# Designing a minibinder against a Lactobacillaceae nitroreductase domain-containing protein

The target is a nitroreductase domain-containing protein from Lactobacillaceae.

Target sequence: MILFGANHEKLWDIVGKRLKSEVPTKEAYQKTLEKINAFKSAFGTVMYYTDMDVVHRFENDFALYADNFAEWAEQAQGNAQFTVWTSLAENGIGANLQHYNPLIDDEVKEAFGIPDSWKLRAQMDFGSIEAPAGEKEFMSDEDRFKVLK

Starting binder sequence: MREIESLRRRRKSKSGHIFYPELYYYYDEDKKRYEPTSAEIFSEDGSPLSAFEVARGIIVMYRVAKERF

Co-folded model of the target and the binder:
């Protein structure tokens, strides 16, 4: 699903509003809104969905591999997102990959009439010149990886 | 309610798979110009698109939206 103009802006307004309850202070929320407004200023957003009815159908038809199909669907999402991202970059179109799912899923579903079987996997805003890929996620390096002896 | 119009393009992948990028847009009376709202990409036979076909469709619709609006 590809969003432009008012629908693109509506998505990022949903995200910004939903994140208010996820931050502890007014100052933290202000920084969050600055980031969301940067995404909102892009040209459009690609919304990545997996149709879970398709995944469950394969699980039923090939029961010996049932545990693998959900994992393979997630791997296919990674491949598709990377392919689209690099293809956009090769054509001079900047993009950022975001994961505000599942926090936004219910509101996005209501706002855009998303089918019940569709699971939101990612959001990719695009149409900026490649420069702002440098906003760091503030998970500390210590939270990511520790070697203890 | 706004009147939604569309522009559809026809493309063929290297495998011969036919697909249609389609851009939806409306006339914005406050801005006095056409504004894009959304796009979709679908195959002629209803079969799934490859990631390369999806990417090509996005690029096509992005360029149409920038050039025409």
């Amino acid at each position: 699903m590809i969003l432009f103009g008012a629908n693109h802006e509506k998505l990022w307004d949903i995200v910004g509003k939903r994140l208010k309850s996820e931050v502890p202070t007014k100052e933290a929320y202000q920084k969050t809104l600055e980031k969301i407004n940067a995404f909102k200023s892009a040209f459009g957003t690609v919304m990545y969905y997996t149709d879970m009815d398709v995944v469950h159908r394969f699980e039923n038809d090939f029961a010996l591999y049932a545990d693998n199909f959900a994992e393979w669907a997630e791997q296919a999402q990674g491949n598709a997102q990377f392919t689209v991202w690099t293809s956009l970059a090769e054509n001079g179109i900047g993009a950022n990959l975001q994961h505000y799912n599942p926090l936004i899923d219910d509101e996005v579903k209501e706002a855009f009439g998303i089918p019940d079987s569709w699971k939101l996997r990612a959001q990719m805003d695009f149409g900026s010149i490649e420069a702002p890929a440098g906003e760091k996620e503030f998970m500390s390096d210590e939270d990511r990886f520790k070697v203890l002896k | 309610m706004r009147e939604i119009e569309s522009l559809r393009r026809r493309r063929k992948s290297k495998s011969g798979h036919i697909f249609y990028p389609e851009l939806y847009y409306y006339y914005d009376e406050d801005k006095k110009r056409y504004e894009p709202t959304s796009a979709e990409i679908f195959s002629e036979d209803g079969s799934p698109l490859s990631a390369f076909e999806v990417a090509r469709g996005i690029i096509v619709m992005y360029r149409v939206a920038k050039e025409r609006f």

Nothing here was measured: every structure and every effect on binding comes from a computer prediction.

## The helix end and the pairing strand

Is predicted binding to the target worse or better with K66R?

Prediction: Better. Position 66 lies near the end of the binder's helix, where both lysine and arginine rest against target Phe43. Arginine's flat, charged tip may suit an aromatic ring better, although the unchanged partner leaves that an inference. This variant becomes the parent, the design on which further substitutions are made.

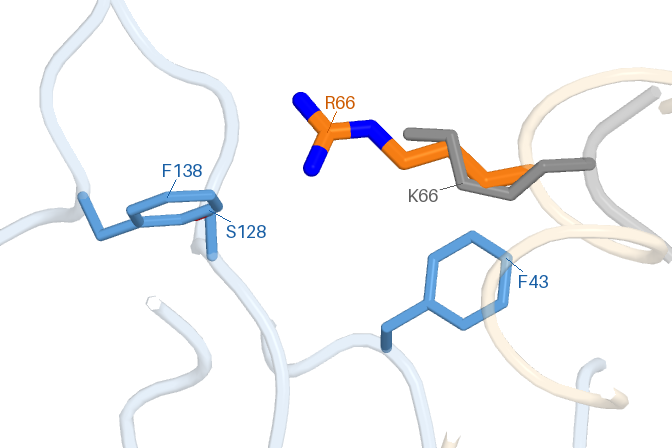
K66R beside target Phe43, Ser128 and Phe138, with the old side chain in gray, the new one in orange and target residues in blue. The close-ups each come from a single predicted structure, whose polar contacts are dashed; the text counts only contacts that most of the models share.

What is the expected consequence of T37A for target engagement?

Prediction: Probably little change. Binder Thr37 sits on the third strand, making a backbone-to-backbone hydrogen bond with target Phe4 and a backbone-mediated one with target Asn7. Alanine keeps both, so the threonine side chain seems dispensable. Binder Ala65 picks up target Phe4, while binder Ala39, Ile41 and Ile58 lose target Phe4, Ile2 and Phe126, respectively. The parent is kept.

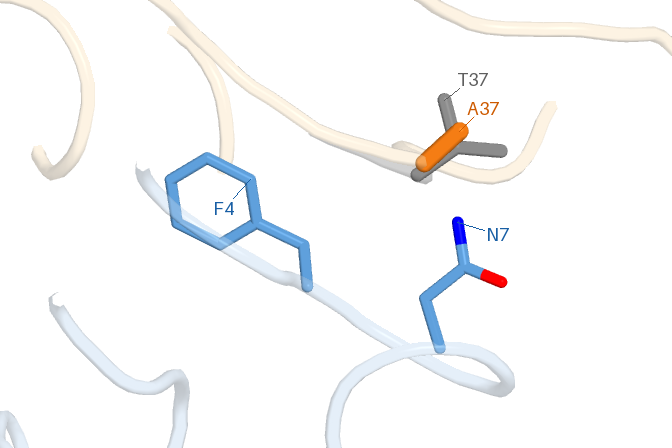
T37A with target Phe4 and Asn7.

Before T37S+A51L+A55I goes on an order sheet, is it predicted to hurt binding?

Prediction: Yes, binding suffers. Binder Ser37 preserves the strand's hydrogen bonds. On the binder's helix, Leu51 meets target Ala80 and Thr83 as alanine did, and Ile55 extends from target Val84 to Thr83 and Ser87.

Their neighbors give ground: binder Phe52 loses target Thr83, Ile58 loses target Phe126, and Ile59 loses target Ser87. The larger side chains may crowd the two helices, but no single substitution can be blamed. The variant is set aside.

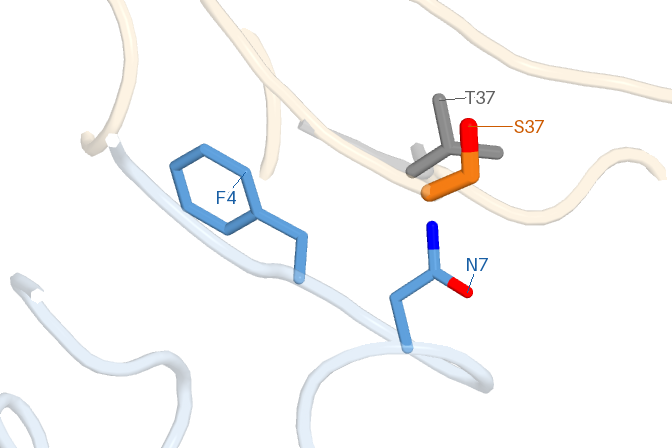
T37S with target Phe4 and Asn7.

## The middle of the helix and the strand beside it

Does V54M+I58V strengthen the binder's modelled hold on the target?

Prediction: Yes, it strengthens binding. Both positions are on the binder's helix. Val54 only grazed target Val84, and methionine grazes both Val84 and Ala80. Binder Val58 keeps isoleucine's contacts with target Ile2, Val46 and Val84 but no longer reaches Phe126.

The binder shifts, bringing its Ala55 onto target Thr83, Met61 onto target Ile2 and Ala65 onto target Phe4. Binder Ala39, Ile41 and Ile59 give up packing on target Phe4, Ile2 and Leu88, respectively. A smaller residue at 58 may let the helix settle more comfortably, though the two substitutions cannot be separated. Both enter the parent.

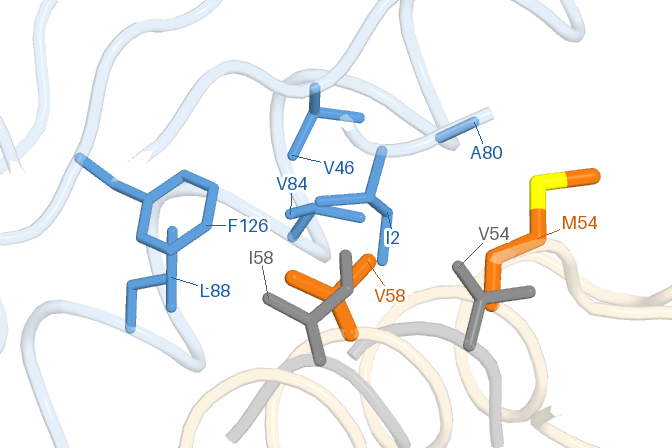
V54M+I58V among target Ile2, Val46, Ala80, Val84, Leu88 and Phe126.

Is binding expected to be worse or better with T37V+Y62R?

Prediction: Much worse. In the parent, binder Thr37 pairs with the backbone of target Phe4, and Tyr62 on the binder's helix lies against target Phe43, Ile93 and Phe126. The variant has no reliable docked structure, so its contacts are unknown. Trading an aromatic ring for a charge in that hydrophobic patch is a plausible cause, but Val37 may contribute. Neither is kept.

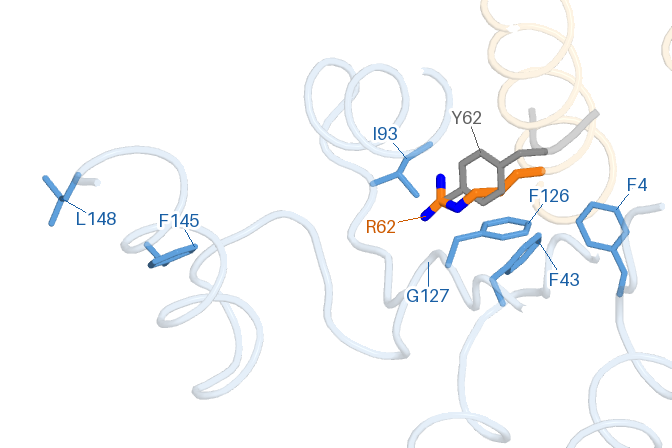
Y62R with target Phe4, Phe43, Ile93, Phe126 and Gly127 among the surrounding residues.

Predict the consequence of T37N+A39V for target engagement.

Prediction: Probably much weaker engagement. Locally, the binder's strand looks intact. Asn37 keeps the backbone bond to target Phe4 and adds a hydrogen bond to target Asn7. Val39 keeps alanine's backbone bond and packing with target Ile2 and also touches Phe4.

However, the binder moves. Its Val58 leaves target Val46 and Val84 for Phe126, and its Ala55 leaves target Thr83, even as binder Ile41 and Ile59 regain target Ile2 and Leu88. Extra bulk on the strand may lever the helix out of place. The parent stands.

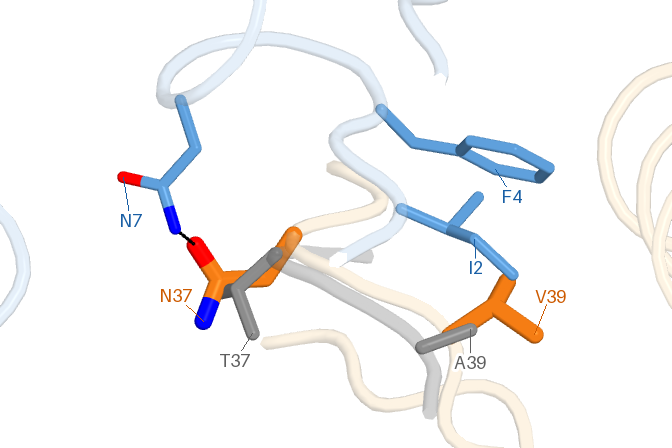
T37N+A39V with target Ile2, Phe4 and Asn7.

Would S38T+A65S be expected to hurt binding?

Prediction: Yes, severely. In the parent, Ser38 on the binder's strand only brushes target Ile2, Leu3 and Phe4, while Ala65 on its helix nestles against target Phe4 and Phe43. The variant cannot be placed on the target with confidence. A hydroxyl may be unwelcome between those rings, or threonine's branch may disturb the strand. The pair is dropped.

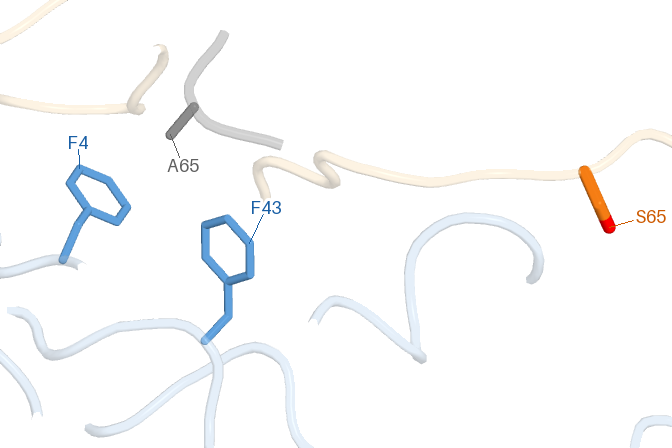
A65S, laid onto the parent's pose, with target Phe4 and Phe43.

## The helix face and nearby strands

Does A51P strengthen the predicted grip on the target?

Prediction: No, binding stays roughly where it was. Binder Ala51 touches target Ala80 and Thr83, and proline adds Asn79. Proline is often tolerated in a helix's first turn, where its missing backbone hydrogen matters little, which may explain why it fits here. The parent keeps alanine.

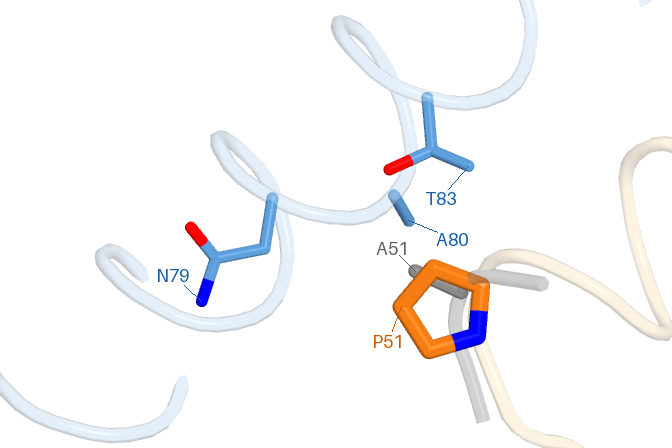
A51P with target Asn79, Ala80 and Thr83.

Is modelled binding worse or better with I41V+A55G+V58I?

Prediction: Far worse. In the parent, binder Ile41 on the third strand skims target Ile2. On the binder's helix, Ala55 meets target Thr83 and Val84, and Val58 meets target Ile2, Val46 and Val84.

No dependable binding arrangement emerges for the variant. Earlier parents accommodated Ile58, so suspicion falls more on glycine, which removes a packing methyl group and tends to destabilize helices. That remains an inference, and all three are discarded.

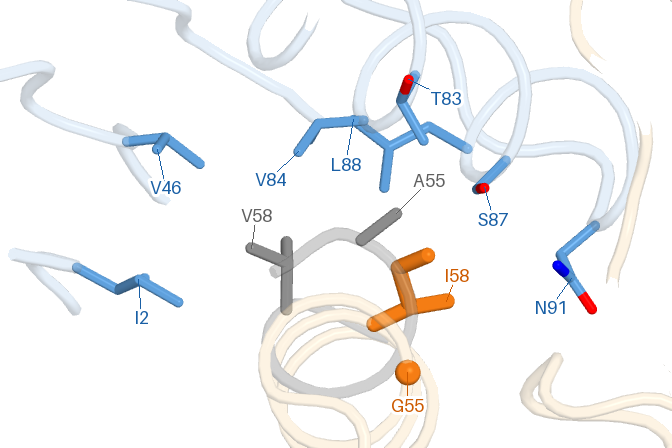
A55G+V58I with target Ile2, Val46, Thr83, Val84, Ser87, Leu88 and Asn91.

What should Y34F do to predicted target engagement?

Prediction: Probably very little. Position 34 is on the binder's third strand, but neither tyrosine nor phenylalanine makes lasting contact with the target. Removing the hydroxyl therefore has no evident interaction to disturb. Tyrosine stays.

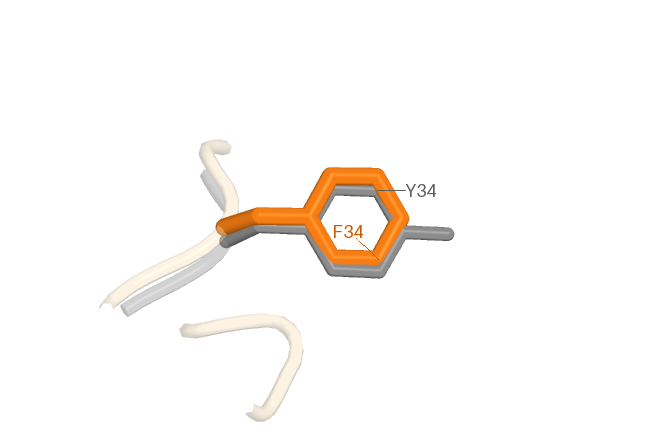
Y34F, with no target residue close enough to be drawn.

Before anyone orders L23R+A39V+V58T, is it predicted to hurt binding?

Prediction: Yes, binding suffers badly. In the parent, Leu23 on the binder's second strand covers target Phe4, binder Ala39 pairs with target Ile2, and binder Val58 sits among target Ile2, Val46 and Val84.

The model finds no convincing placement for the variant. Arginine and threonine bring polarity to hydrophobic sites, and Val39 appeared in another much weaker variant, so any of them could be responsible. The parent is unchanged.

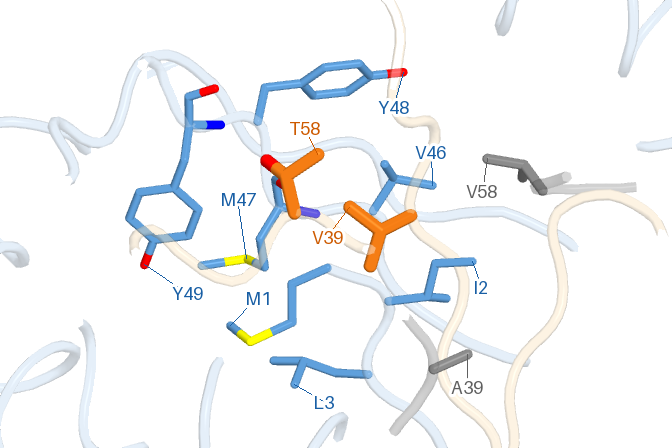
A39V+V58T, laid onto the parent's pose, with target Met1, Ile2, Leu3, Val46, Met47, Tyr48 and Tyr49.

Does A51L strengthen the binder's computed hold on the target?

Prediction: No, binding gets much weaker. At the start of the binder's helix, leucine keeps alanine's contacts with target Ala80 and Thr83 and adds Asn79. Elsewhere, binder Ala39 gains target Phe4 and binder Met61 loses target Ile2.

Proline touched the same residues without penalty, so the contacts alone do not explain the drop. Leucine may simply project too far where a compact side chain fits. It is not carried forward.

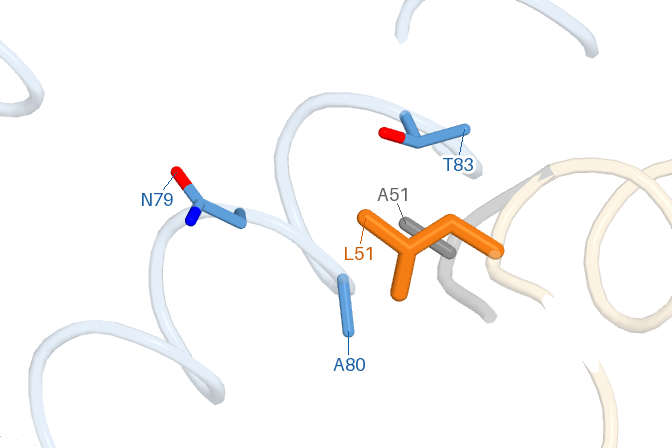
A51L with target Asn79, Ala80 and Thr83.

Is predicted binding worse or better with M61A?

Prediction: Neither; it is about the same. Met61 on the binder's helix leans on target Ile2, whereas alanine makes only glancing contact with Ile2 and Phe4. The long side chain appears to add little, perhaps because binder Ala39 and Val58 already cover target Ile2. The parent retains methionine.

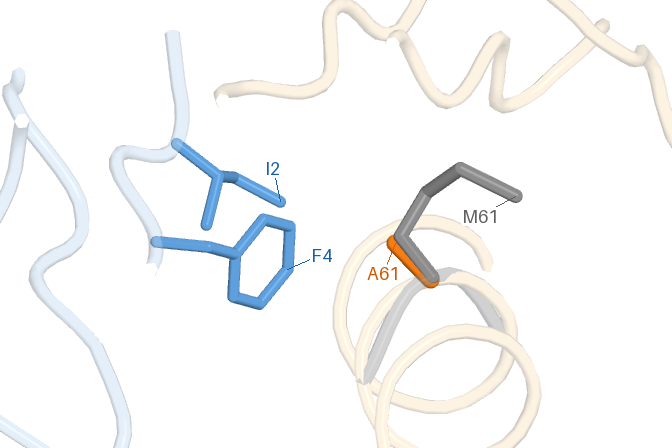
M61A with target Ile2 and Phe4.

## The strand pairing, the helix and the outer positions

Predict how A39P affects target engagement.

Prediction: Probably much weaker engagement. Binder Ala39 packs against target Ile2 and hydrogen-bonds to it, backbone to backbone. Proline has no amide hydrogen to donate and fits poorly in a paired strand. That bond disappears, leaving only light contact with target Ile2 and Phe4.

The binder slides, its Thr37 and Leu23 both losing target Phe4 and its Ala55 losing target Thr83. New contacts from binder Ser38 to target Asn7 and binder Pro48 to target Asp51 apparently cannot compensate. This single substitution suggests that the strand pairing anchors the complex. Alanine stays.

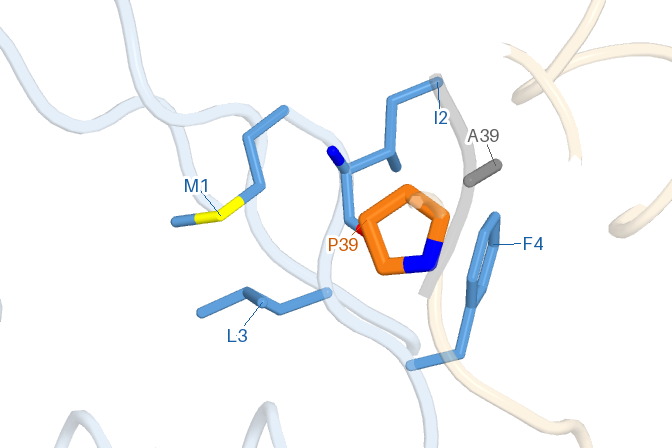
A39P with target Met1, Ile2, Leu3 and Phe4.

Is A39R+A51Q+A55L expected to hurt binding?

Prediction: Yes, greatly. In the parent, these binder alanines lie close against the target: Ala39 on the strand against Ile2, Ala51 on the helix against Ala80 and Thr83, and Ala55 against Thr83 and Val84. With all three enlarged, no trustworthy complex is predicted. Crowding is a likely reason, though its source cannot be singled out. None is adopted.

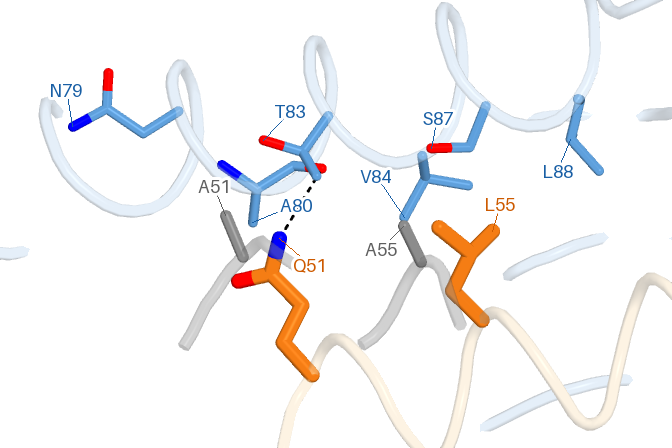
A51Q+A55L with target Asn79, Ala80, Thr83, Val84, Ser87 and Leu88.

Does T37A strengthen predicted binding now that the parent carries V54M+I58V?

Prediction: Yes, it strengthens binding. In this parent, binder Thr37 bonds to the backbone of target Phe4 but lacks the earlier hydrogen bond to target Asn7. Alanine keeps the first and restores the second through the backbone. Binder Ile59 also trades target Ser87 for Leu88.

When T37A was neutral, the Asn7 bond was already present, which may explain the difference. A substitution's value can depend on the design around it. Ala37 joins the parent.

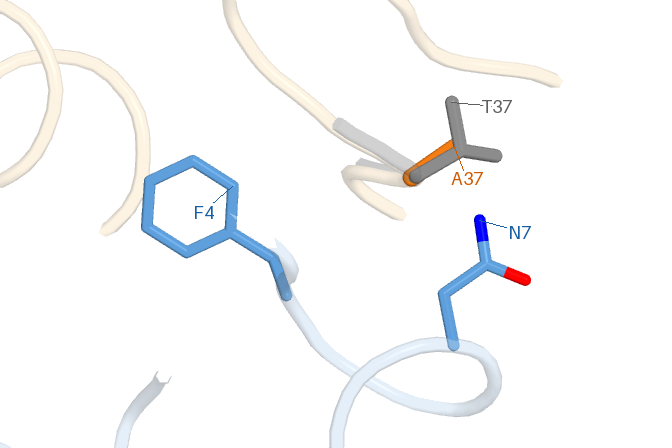
T37A with target Phe4 and Asn7.

Is binding computed to be worse or better with E5R+L7I+A51P?

Prediction: Better. Positions 5 and 7 lie on the binder's first strand and make no sustained target contact before or after. At the start of the binder's helix, Ala51 touches only target Thr83 in this parent, while proline also reaches Asn79 and Ala80. Binder Ile59 returns from target Leu88 to Ser87.

Proline's broader contact may help, but it was neutral alone in an earlier parent, and the other substitutions could act through the binder's fold or charge. All three are carried forward, with the credit unassigned.

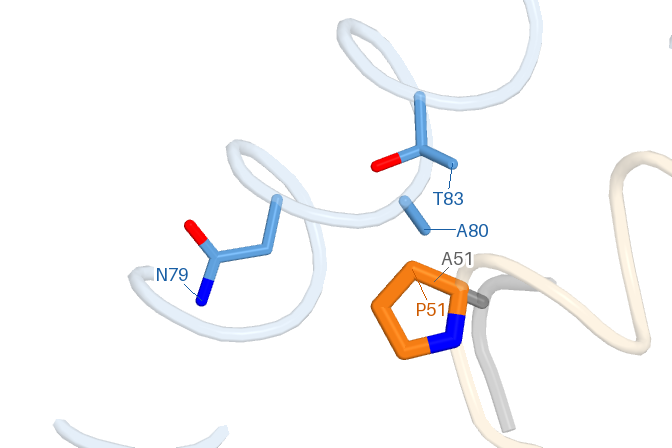
A51P with target Asn79, Ala80 and Thr83.

What is the expected consequence of K14R for target engagement?

Prediction: Probably no real change. Position 14 sits in a binder loop, where neither side chain steadily touches the target. The swap preserves the positive charge and, unlike K66R, has no target ring to lie against. Lysine remains.

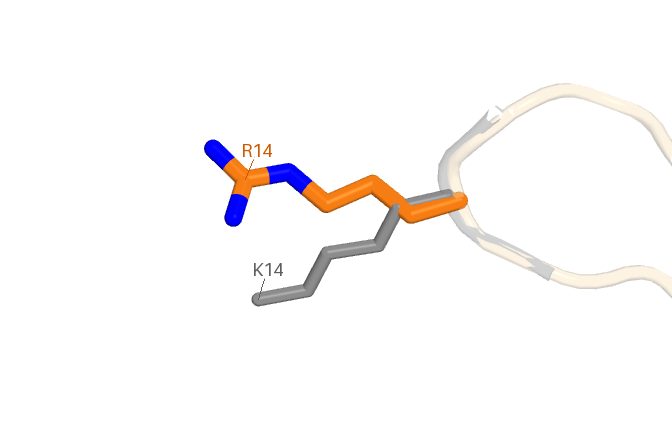
K14R, with no target residue near enough to be shown.

Before V58Q goes on an order sheet, is it predicted to hurt binding?

Prediction: Yes, binding suffers. Val58, midway along the binder's helix, fits among target Ile2, Val46 and Val84. Glutamine keeps Ile2 and Val84 but exchanges Val46 for Leu88. Binder Ala39 gains target Phe4, and binder Ile59 moves from target Ser87 to Leu88. The likely cost is placing a polar amide among hydrocarbon side chains that cannot hydrogen-bond to it. The parent keeps valine.

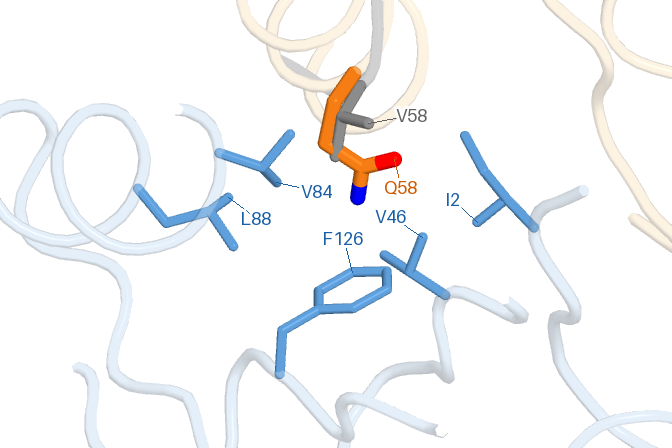
V58Q with target Ile2, Val46, Val84, Leu88 and Phe126.

## The best design overall

The best design carries E5R+L7I+T37A+A51P+V54M+I58V+K66R. It is predicted to bind far better than the starting binder, and its interface is modelled with confidence.

Final binder sequence: MREIRSIRRRRKSKSGHIFYPELYYYYDEDKKRYEPASAEIFSEDGSPLSPFEMARGVIVMYRVARERF

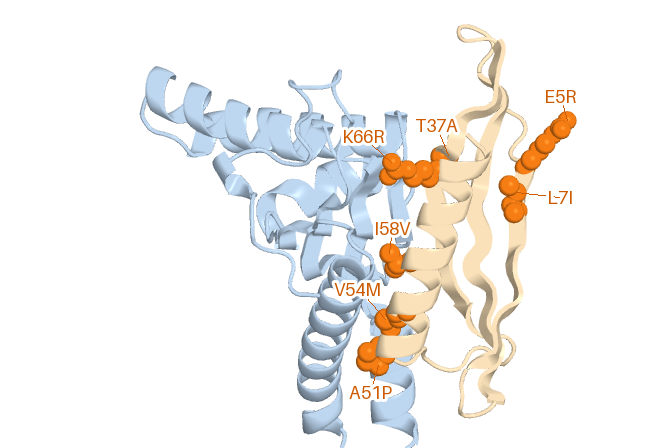
The whole final complex, with the target in pale blue, the binder in pale orange and side chains that differ from the start as orange spheres.

## What this target wants from a binder

The predictions favor a strand that pairs with the backbone of target Ile2 and Phe4. Alanine suits binder positions 37 and 39, with Ala37 also bonding to target Asn7, while binder Leu23 and Pro36 cover target Phe4. Avoid proline at 39. Valine and arginine there appeared only in much weaker variants, though always alongside other substitutions.

Against the target helix running through Asn79 to Val84, the predictions favor compact side chains: proline or alanine at binder position 51, and alanine at 55. Avoid leucine at 51. Larger residues and glycine at 55 are suspect, but were never tried alone. Binder position 58 calls for a modest hydrophobic residue among target Ile2, Val46 and Val84, with valine preferred to glutamine. Binder Phe52 and Ile59 flank this region, touching target Thr83 and Ser87.

Farther along, the favored design sets binder Tyr62 against target Phe43, Ile93 and Phe126, and binder Ala65 against target Phe4 and Phe43. Variants that included arginine at 62 or serine at 65 fared much worse, so an aromatic and a small nonpolar residue are the safer choices. Binder Arg63 hydrogen-bonds to target Asn91, and arginine is favored over lysine at binder position 66, beside target Phe43.

Binder positions 14, 34 and 61 tolerate the substitutions tried. Across the interface, the predictions favor intact backbone pairing and a close hydrophobic fit, and added contacts alone are no guarantee of improvement.